Scientist: The target is an EfeO-type cupredoxin-like domain-containing protein from Ignavibacteria: MKNLIFVFSFFFFSGMLYAQADTTIILNEDVENFAVPEELEIEVGKTVKFMTTGAEFRILILDAFDIFENEDSNVTIDLNSDSPESAIYKLKKRATSIEKIYFIFCITNNTWIEAPPRIVLNAAR

The starting nanobody, numbered sequentially like the target, is: QVQLVESGGGLVQAGGSLRLSCAASGYILSIILAGWFRQAPGKEREGVAAMMPVVGFTLYADSVKGRFTISRDKGKNTVYLQMDSLKPEDTATYYCAAFVEIGPNDYEYHWGQGTQVTVSS

Predicted starting complex, target first:
């Protein structure tokens, strides 16, 4: 029964327990450009996660180290009904504001955005 | 200005093959996301195949899996669609679309004009 317990624990950590973030970006195949909000304004040190309402998406964030702590390269995020939420990303402490666009592919509809959504990271005092 | 130009369409018998090309002209640092869509008369445009070269991602519509292959020429800013085992229902105008990087943090989204593929029974 060790393998069964391990499999159950894997499901519990990968899909069934949802930690809270300061803000959630919702992915929905029926909204224009798939992301709500399309432009997220957020302050340094806050946290964000991505969540699907059911459709399958792939998200690409290039050079994620520009805005997220503990990221050192491009980030891909795969969301679907079995794994509807991303990891929680913490916005990097910065002295100046920055914008980061990101790219979404809707796997369910086999299509992608025409205008990329963005995160606007506002520097705090 | 960046332009995408499709080529390689034509008339082919069922079971045959065609190779579509999507050549990007103008200044481009990289291709972020590229793909092929198609639209048959009286139908909505649908995605066929896509790639995100930076992360090695490809995706295919279920109707073309195992028959179509998307690829690119790393040196030429050109994306290909190899179409094998063609069926009459593959008849459509095929469009290339891409997100391209044209400068630091500077991106454009472009569509080609389309190329006709006709598969006779």
């Amino acid at each position: 029964m060790k393998n069964l317990i391990f499999v159950f624990s894997f499901f519990f950590f990968s899909g069934m327990l949802y930690a809270q973030a300061d803000t959630t970006i919702i992915l929905n195949e029926d909204v224009e450009n798939f992301a709500v909000p399309e432009e997220l304004e957020i302050e340094v040190g806050k946290t964000v996660k991505f969540m699907t309402t059911g459709a399958e998406f792939r998200i690409l964030i290039l050079d994620a180290f520009d805005i997220f702590e503990n990221e050192d390269s491009n980030v891909t995020i795969d969301l679907n009904s079995d794994s509807p939420e991303s990891a929680i990303y913490k916005l990097k402490k910065r002295a100046t504001s920055i914008e980061k666009i990101y790219f979404i592919f809707c796997i369910t509809n086999n299509t992608w955005i025409e205008a990329p959504p963005r995160i606007v990271l506002n520097a705090a005092r | 200005q960046v332009q995408l130009v499709e080529s390689g369409g034509g008339l082919v018998q069922a079971g045959g093959s065609l190779r579509l090309s999507c050549a990007a002209s103008g200044y481009i640092l990289s291709i972020i996301l590229a793909g092929w869509f198609r639209q048959a008369p009286g139908k909505e445009r649908e995605g066929v195949a896509a790639m995100m070269p930076v992360v090695g991602f490809t995706l295919y519509a279920d109707s073309v899996k195992g028959r179509f292959t998307i690829s690119r020429d790393k040196g030429k800013n050109t994306v290909y669609l190899q179409m094998d085992s063609l069926k009459p229902e593959d008849t459509a105008t095929y469009y290339c679309a891409a997100f391209v990087e044209i400068g630091p943090n500077d991106y454009e989204y472009h569509w080609g004009q389309g190329t006709q593929v006709t598969v006779s029974s």

Colleague: All structures and outcomes here are computed, not measured.

Scientist: Would F57→I in the binder's CDR2 leave binding unaffected?

Colleague: No, predicted binding drops. The phenylalanine lies against target R58, F105 and I107, whereas isoleucine only grazes target R58 and L60. A broad ring probably covers this patch better.

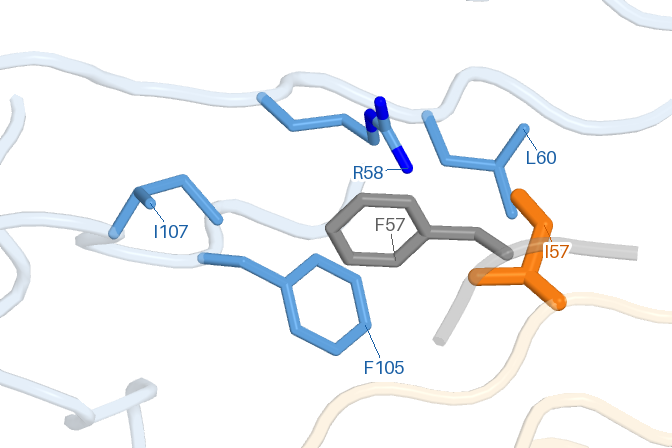
F57→I beside target R58, L60, F105 and I107, with the old side chain gray, the new orange and the target blue. Dashes in these pictures mark polar contacts in a single prediction; the text follows the consensus of the predictions, so the two can differ.

Scientist: How does F57→V with F99→Q affect recognition?

Colleague: Predicted recognition suffers badly, and no reliable pose emerges. Binder F99, in CDR3, normally touches target F103, W112, I113, E114 and P116. Removing both rings probably costs too much nonpolar contact, though I can't divide the blame.

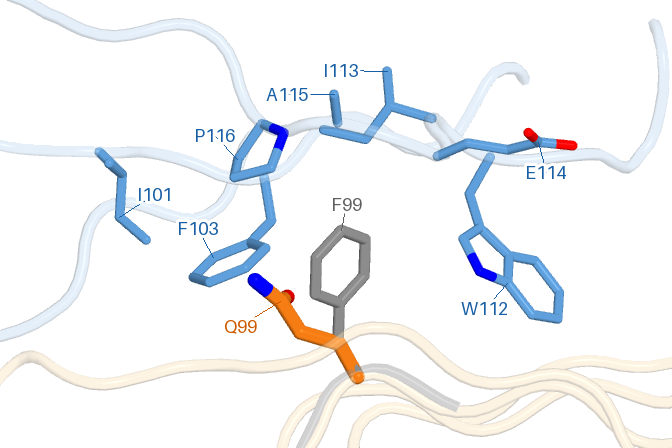
F99→Q laid onto the earlier pose, with target I101, F103 and W112 through P116.

Scientist: Would L33→K in CDR1 bind better or worse than the best design so far?

Colleague: Worse, by prediction. Leucine rests against target W112, while lysine merely brushes the area around target F103, F105 and E114. A charge likely suits this aromatic surface poorly.

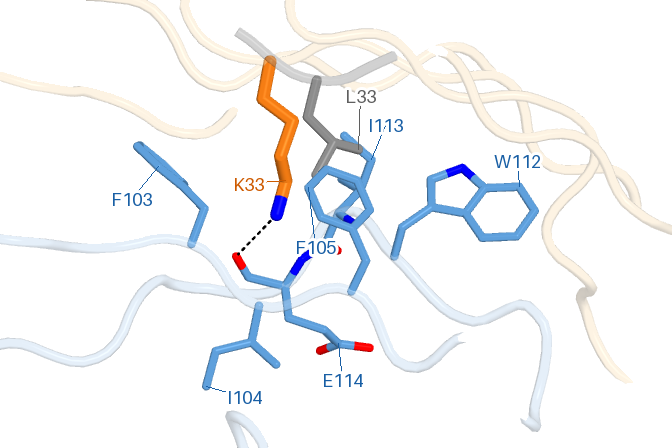
L33→K with target F103, I104, F105, W112, I113 and E114.

Scientist: A97→I, at the base of CDR3: gain, loss or wash?

Colleague: A predicted loss. Both side chains only skim target W112, but the pose shifts, and binder G47 loses its backbone hydrogen bond to target N110. The extra bulk may disturb how the nanobody sits.

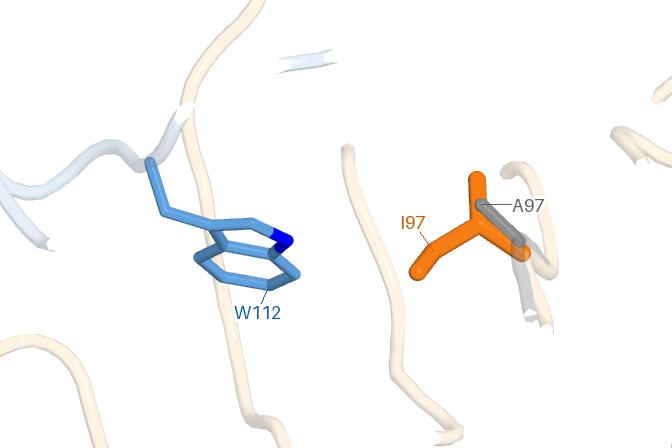
A97→I near target W112, with the old binder laid onto the new pose.

Scientist: What happens to affinity with A34→G in CDR1?

Colleague: Predicted affinity holds steady. Either residue makes only glancing contact with target W112, so the methyl group seems to contribute little. We keep alanine.

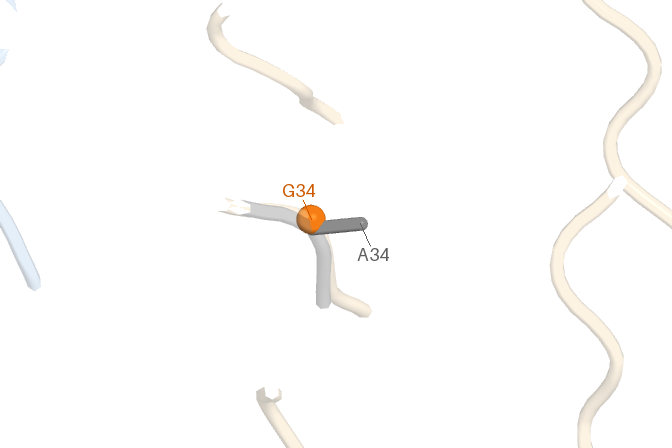
A34→G, with no target residue close enough to draw.

Scientist: True or false: G35→R with Y107→W changes binding very little.

Colleague: False; predicted binding deteriorates sharply, with no dependable pose. Binder G35, in CDR1, sits near target W112, and binder Y107, in CDR3, meets target L62, I101 and F103. Either enlargement could crowd the interface.

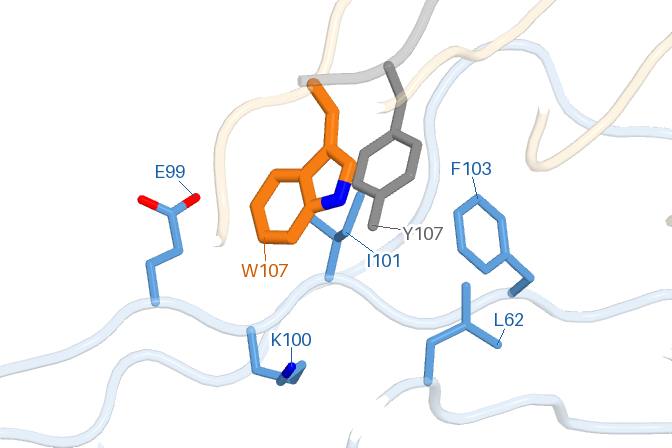
Y107→W with target L62, E99, K100, I101 and F103.

Scientist: Would A34→Y with Y109→H leave binding unaffected?

Colleague: No, it is expected to drop. Binder Y109, in CDR3, lies against target W112 and E114. Histidine keeps E114 and hydrogen-bonds to the target's I113 backbone, but gives up W112. The new Y34 finds no stable contact, the pose moves, and binder R45 loses its salt bridge to target E114. Either mutation could be responsible.

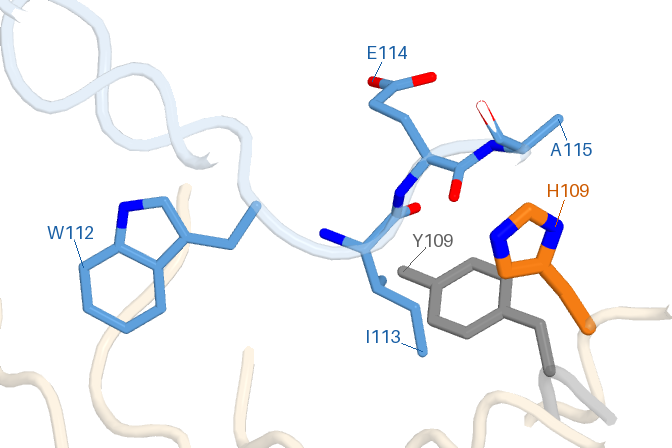
Y109→H with target W112, I113, E114 and A115.

Scientist: How does I32→L in CDR1, together with F57→I, affect recognition?

Colleague: It suffers in the prediction, and the pose shifts. Binder residue 32 keeps target F103 but loses L62, while residue 57 trades its former partners for target L60. F57→I is unfavorable alone, so this says little about the leucine.

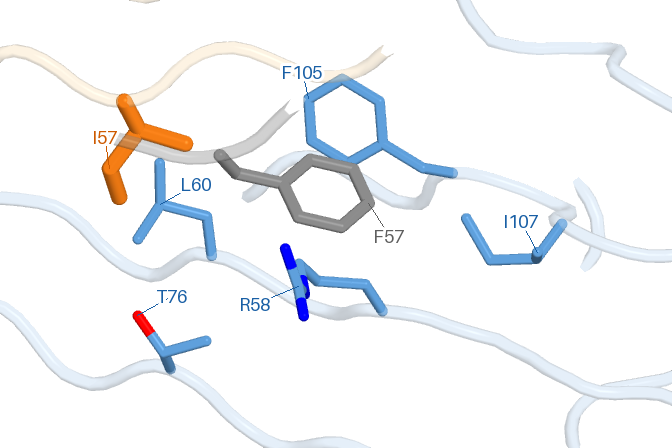
F57→I with target R58, L60, T76, F105 and I107.

Scientist: Would E101→G with Y109→N, both in CDR3, bind better or worse?

Colleague: Better, by prediction, making this the best design so far. Asparagine replaces tyrosine's stacking or other close contact against target W112 with a hydrogen bond, and still touches target E114. Binder A97 now meets target W112, although binder R45's salt bridge disappears. Binder residue 101 has no steady contact either way. The new bond may help, as may losing a charge or freeing the loop, but the mutations aren't separated.

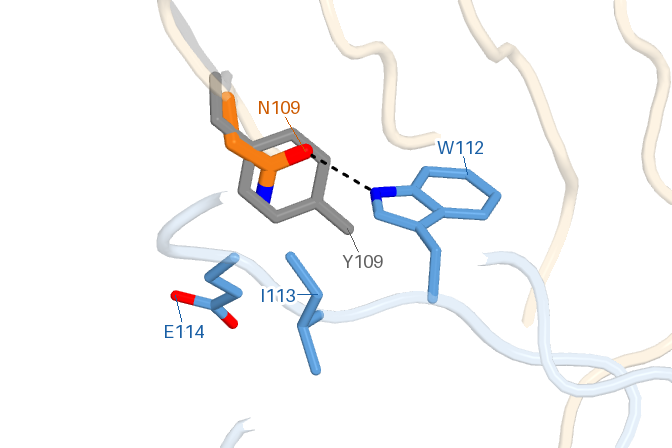
Y109→N with target W112, I113 and E114.

Scientist: Y107→L on that new background: gain, loss or wash?

Colleague: A large predicted loss. Leucine keeps target I101 but loses L62 and F103. Hydrogen bonds from binder N105, N109 and W111 to target E99, W112 and E114, respectively, also go. The tyrosine probably both spans this hydrophobic patch and steadies CDR3.

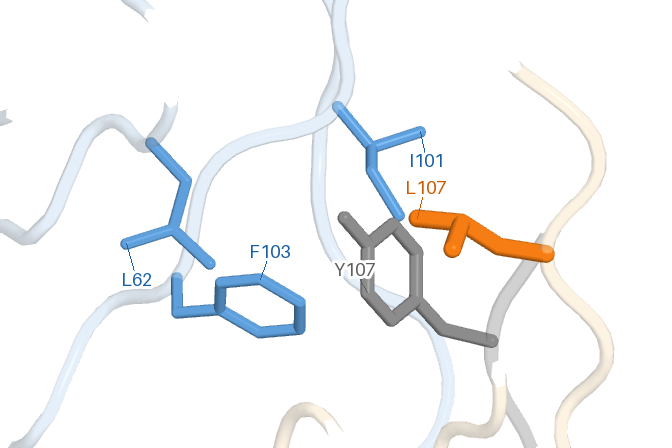
Y107→L with target L62, I101 and F103.

Scientist: What happens to affinity with L59→N in CDR2?

Colleague: Predicted affinity rises, and this becomes the best design so far. Leucine touches target F105, I107 and N110. Asparagine retains F105 while hydrogen-bonding to N110 and the I107 backbone. This edge of the site offers polar groups, which may favor a polar neighbor.

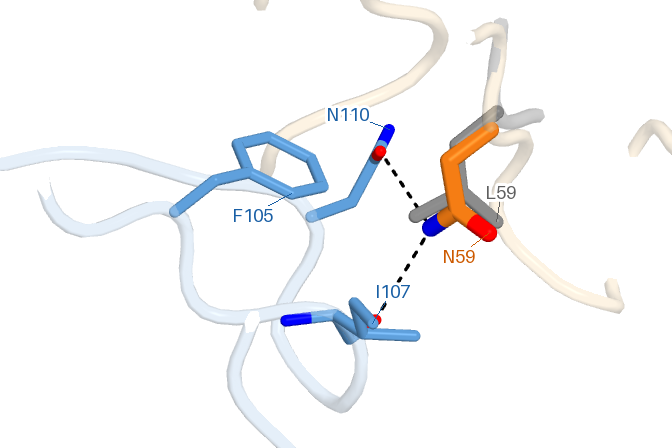
L59→N with target F105, I107 and N110.

Scientist: True or false: A34→I changes binding very little.

Colleague: True, as modelled. Isoleucine, like alanine, hardly reaches target W112. Binder F99 regains contact with that tryptophan, while binder G47 loses its hydrogen bond to target N110. Alanine stays.

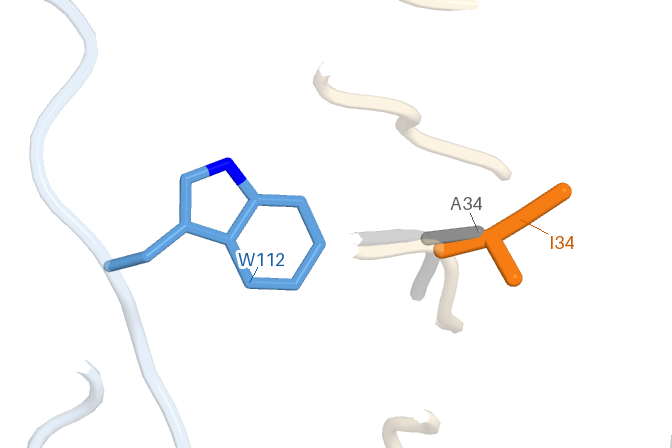
A34→I near target W112.

Scientist: Would G35→W with Y107→I leave binding unaffected?

Colleague: No, predicted binding falls steeply. Unlike glycine, the tryptophan engages target N110, T111 and W112, even bonding to the N110 backbone, but binder F37 loses target T111 and W112. Isoleucine at binder 107 also lets go of target L62. Both mutations may hurt.

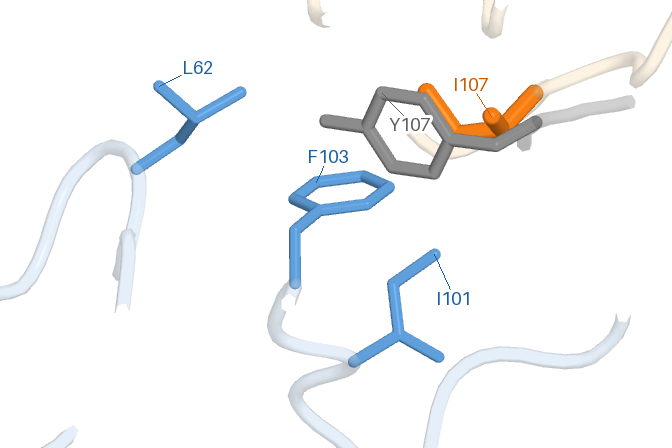
Y107→I with target L62, I101 and F103.

Scientist: How does I32→F affect recognition?

Colleague: Predicted recognition suffers. The ring adds target L62 to isoleucine's contact with F103, but binder Y107 loses target F103 and binder V55 loses target T76. It may gain its place at its neighbors' expense.

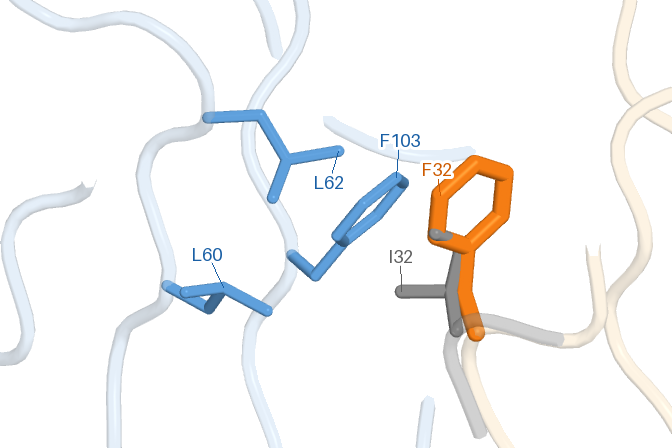
I32→F with target L60, L62 and F103.

Scientist: Would I32→Y with N109→D bind better or worse?

Colleague: Far worse, the prediction says. Tyrosine adds target L62, as phenylalanine does. Aspartate preserves the hydrogen bond to target W112 but puts a negative charge beside target E114. Repulsion and the bulkier residue 32 are both plausible causes.

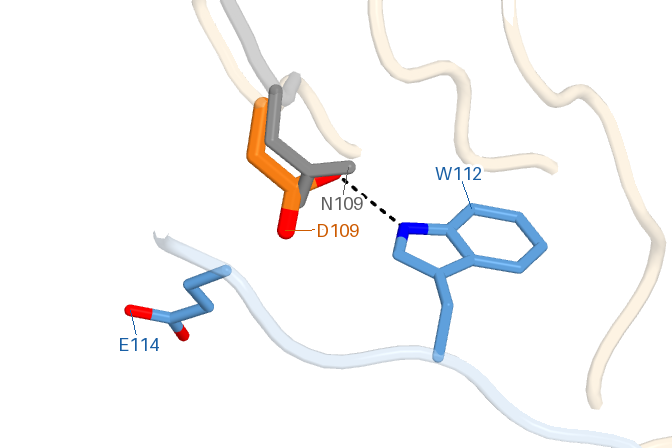
N109→D with target W112 and E114.

Scientist: G35→F: gain, loss or wash?

Colleague: A large computed loss. Where glycine only skims target W112, phenylalanine presses against F105, N110 and W112. However, binder L33 loses target F105, F37 loses target T111, and N59 loses its bond to the target's I107 backbone. Every large residue tried here accompanies a steep drop, suggesting that glycine leaves necessary room.

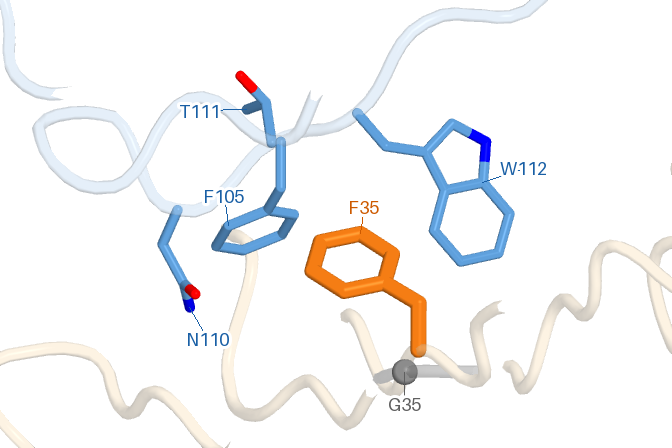
G35→F with target F105, N110, T111 and W112.

Scientist: What happens to affinity with N59→T?

Colleague: It is predicted to hold steady, so asparagine stays. Threonine keeps target F105 but makes neither of asparagine's hydrogen bonds, and the backbones of binder G47 and V48 lose theirs to target N110. The contacts don't explain this tolerance. Being small and polar may matter more here than those particular bonds.

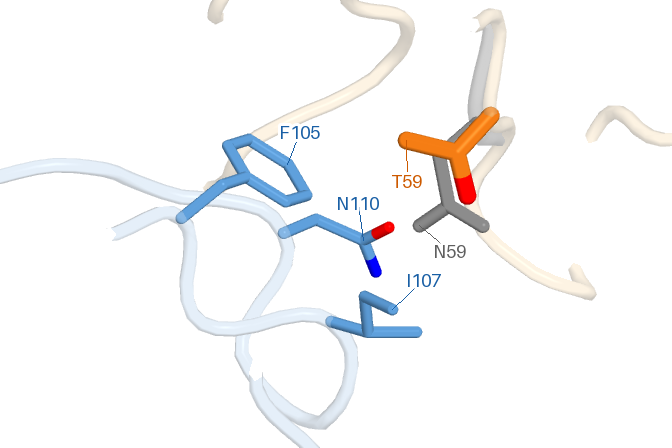
N59→T with target F105, I107 and N110.

Scientist: Which design is best overall?

Colleague: The one carrying L59→N, E101→G and Y109→N. It has a confidently modelled interface and is predicted to bind far better than the start: QVQLVESGGGLVQAGGSLRLSCAASGYILSIILAGWFRQAPGKEREGVAAMMPVVGFTNYADSVKGRFTISRDKGKNTVYLQMDSLKPEDTATYYCAAFVGIGPNDYENHWGQGTQVTVSS

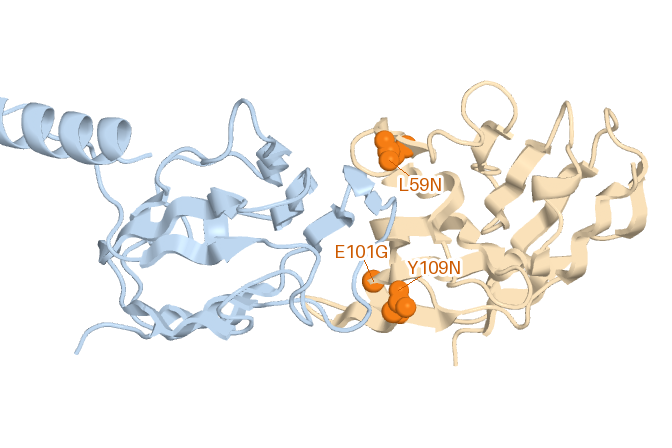
The final complex, with the target pale blue, the binder pale orange and side chains differing from the start as orange spheres.

Scientist: So what does this target want from a binder?

Colleague: The predictions favor a well-fitted cover for its exposed nonpolar residues. That means binder F57 against target R58, F105 and I107, and binder Y107 across target L62, I101 and F103. Binder F99 also contributes contact, at target F103 and P116, though it is never changed alone. Aliphatic side chains suit binder 32, by target F103, and binder 33, by target F105 and W112.

At the edges, they favor neutral polar residues: asparagine or threonine at binder 59, near target N110, and asparagine at binder 109, near target W112 and E114, the latter adopted together with glycine at 101. Binder 34 tolerates glycine, alanine or isoleucine.

They disfavor extra bulk at binder 35 and 97, rings at 32, lysine at 33, aliphatic replacements at 57 and 107, and probably a negative charge beside target E114. A larger side chain can add contacts and still lower predicted binding, apparently by displacing those its neighbors already make.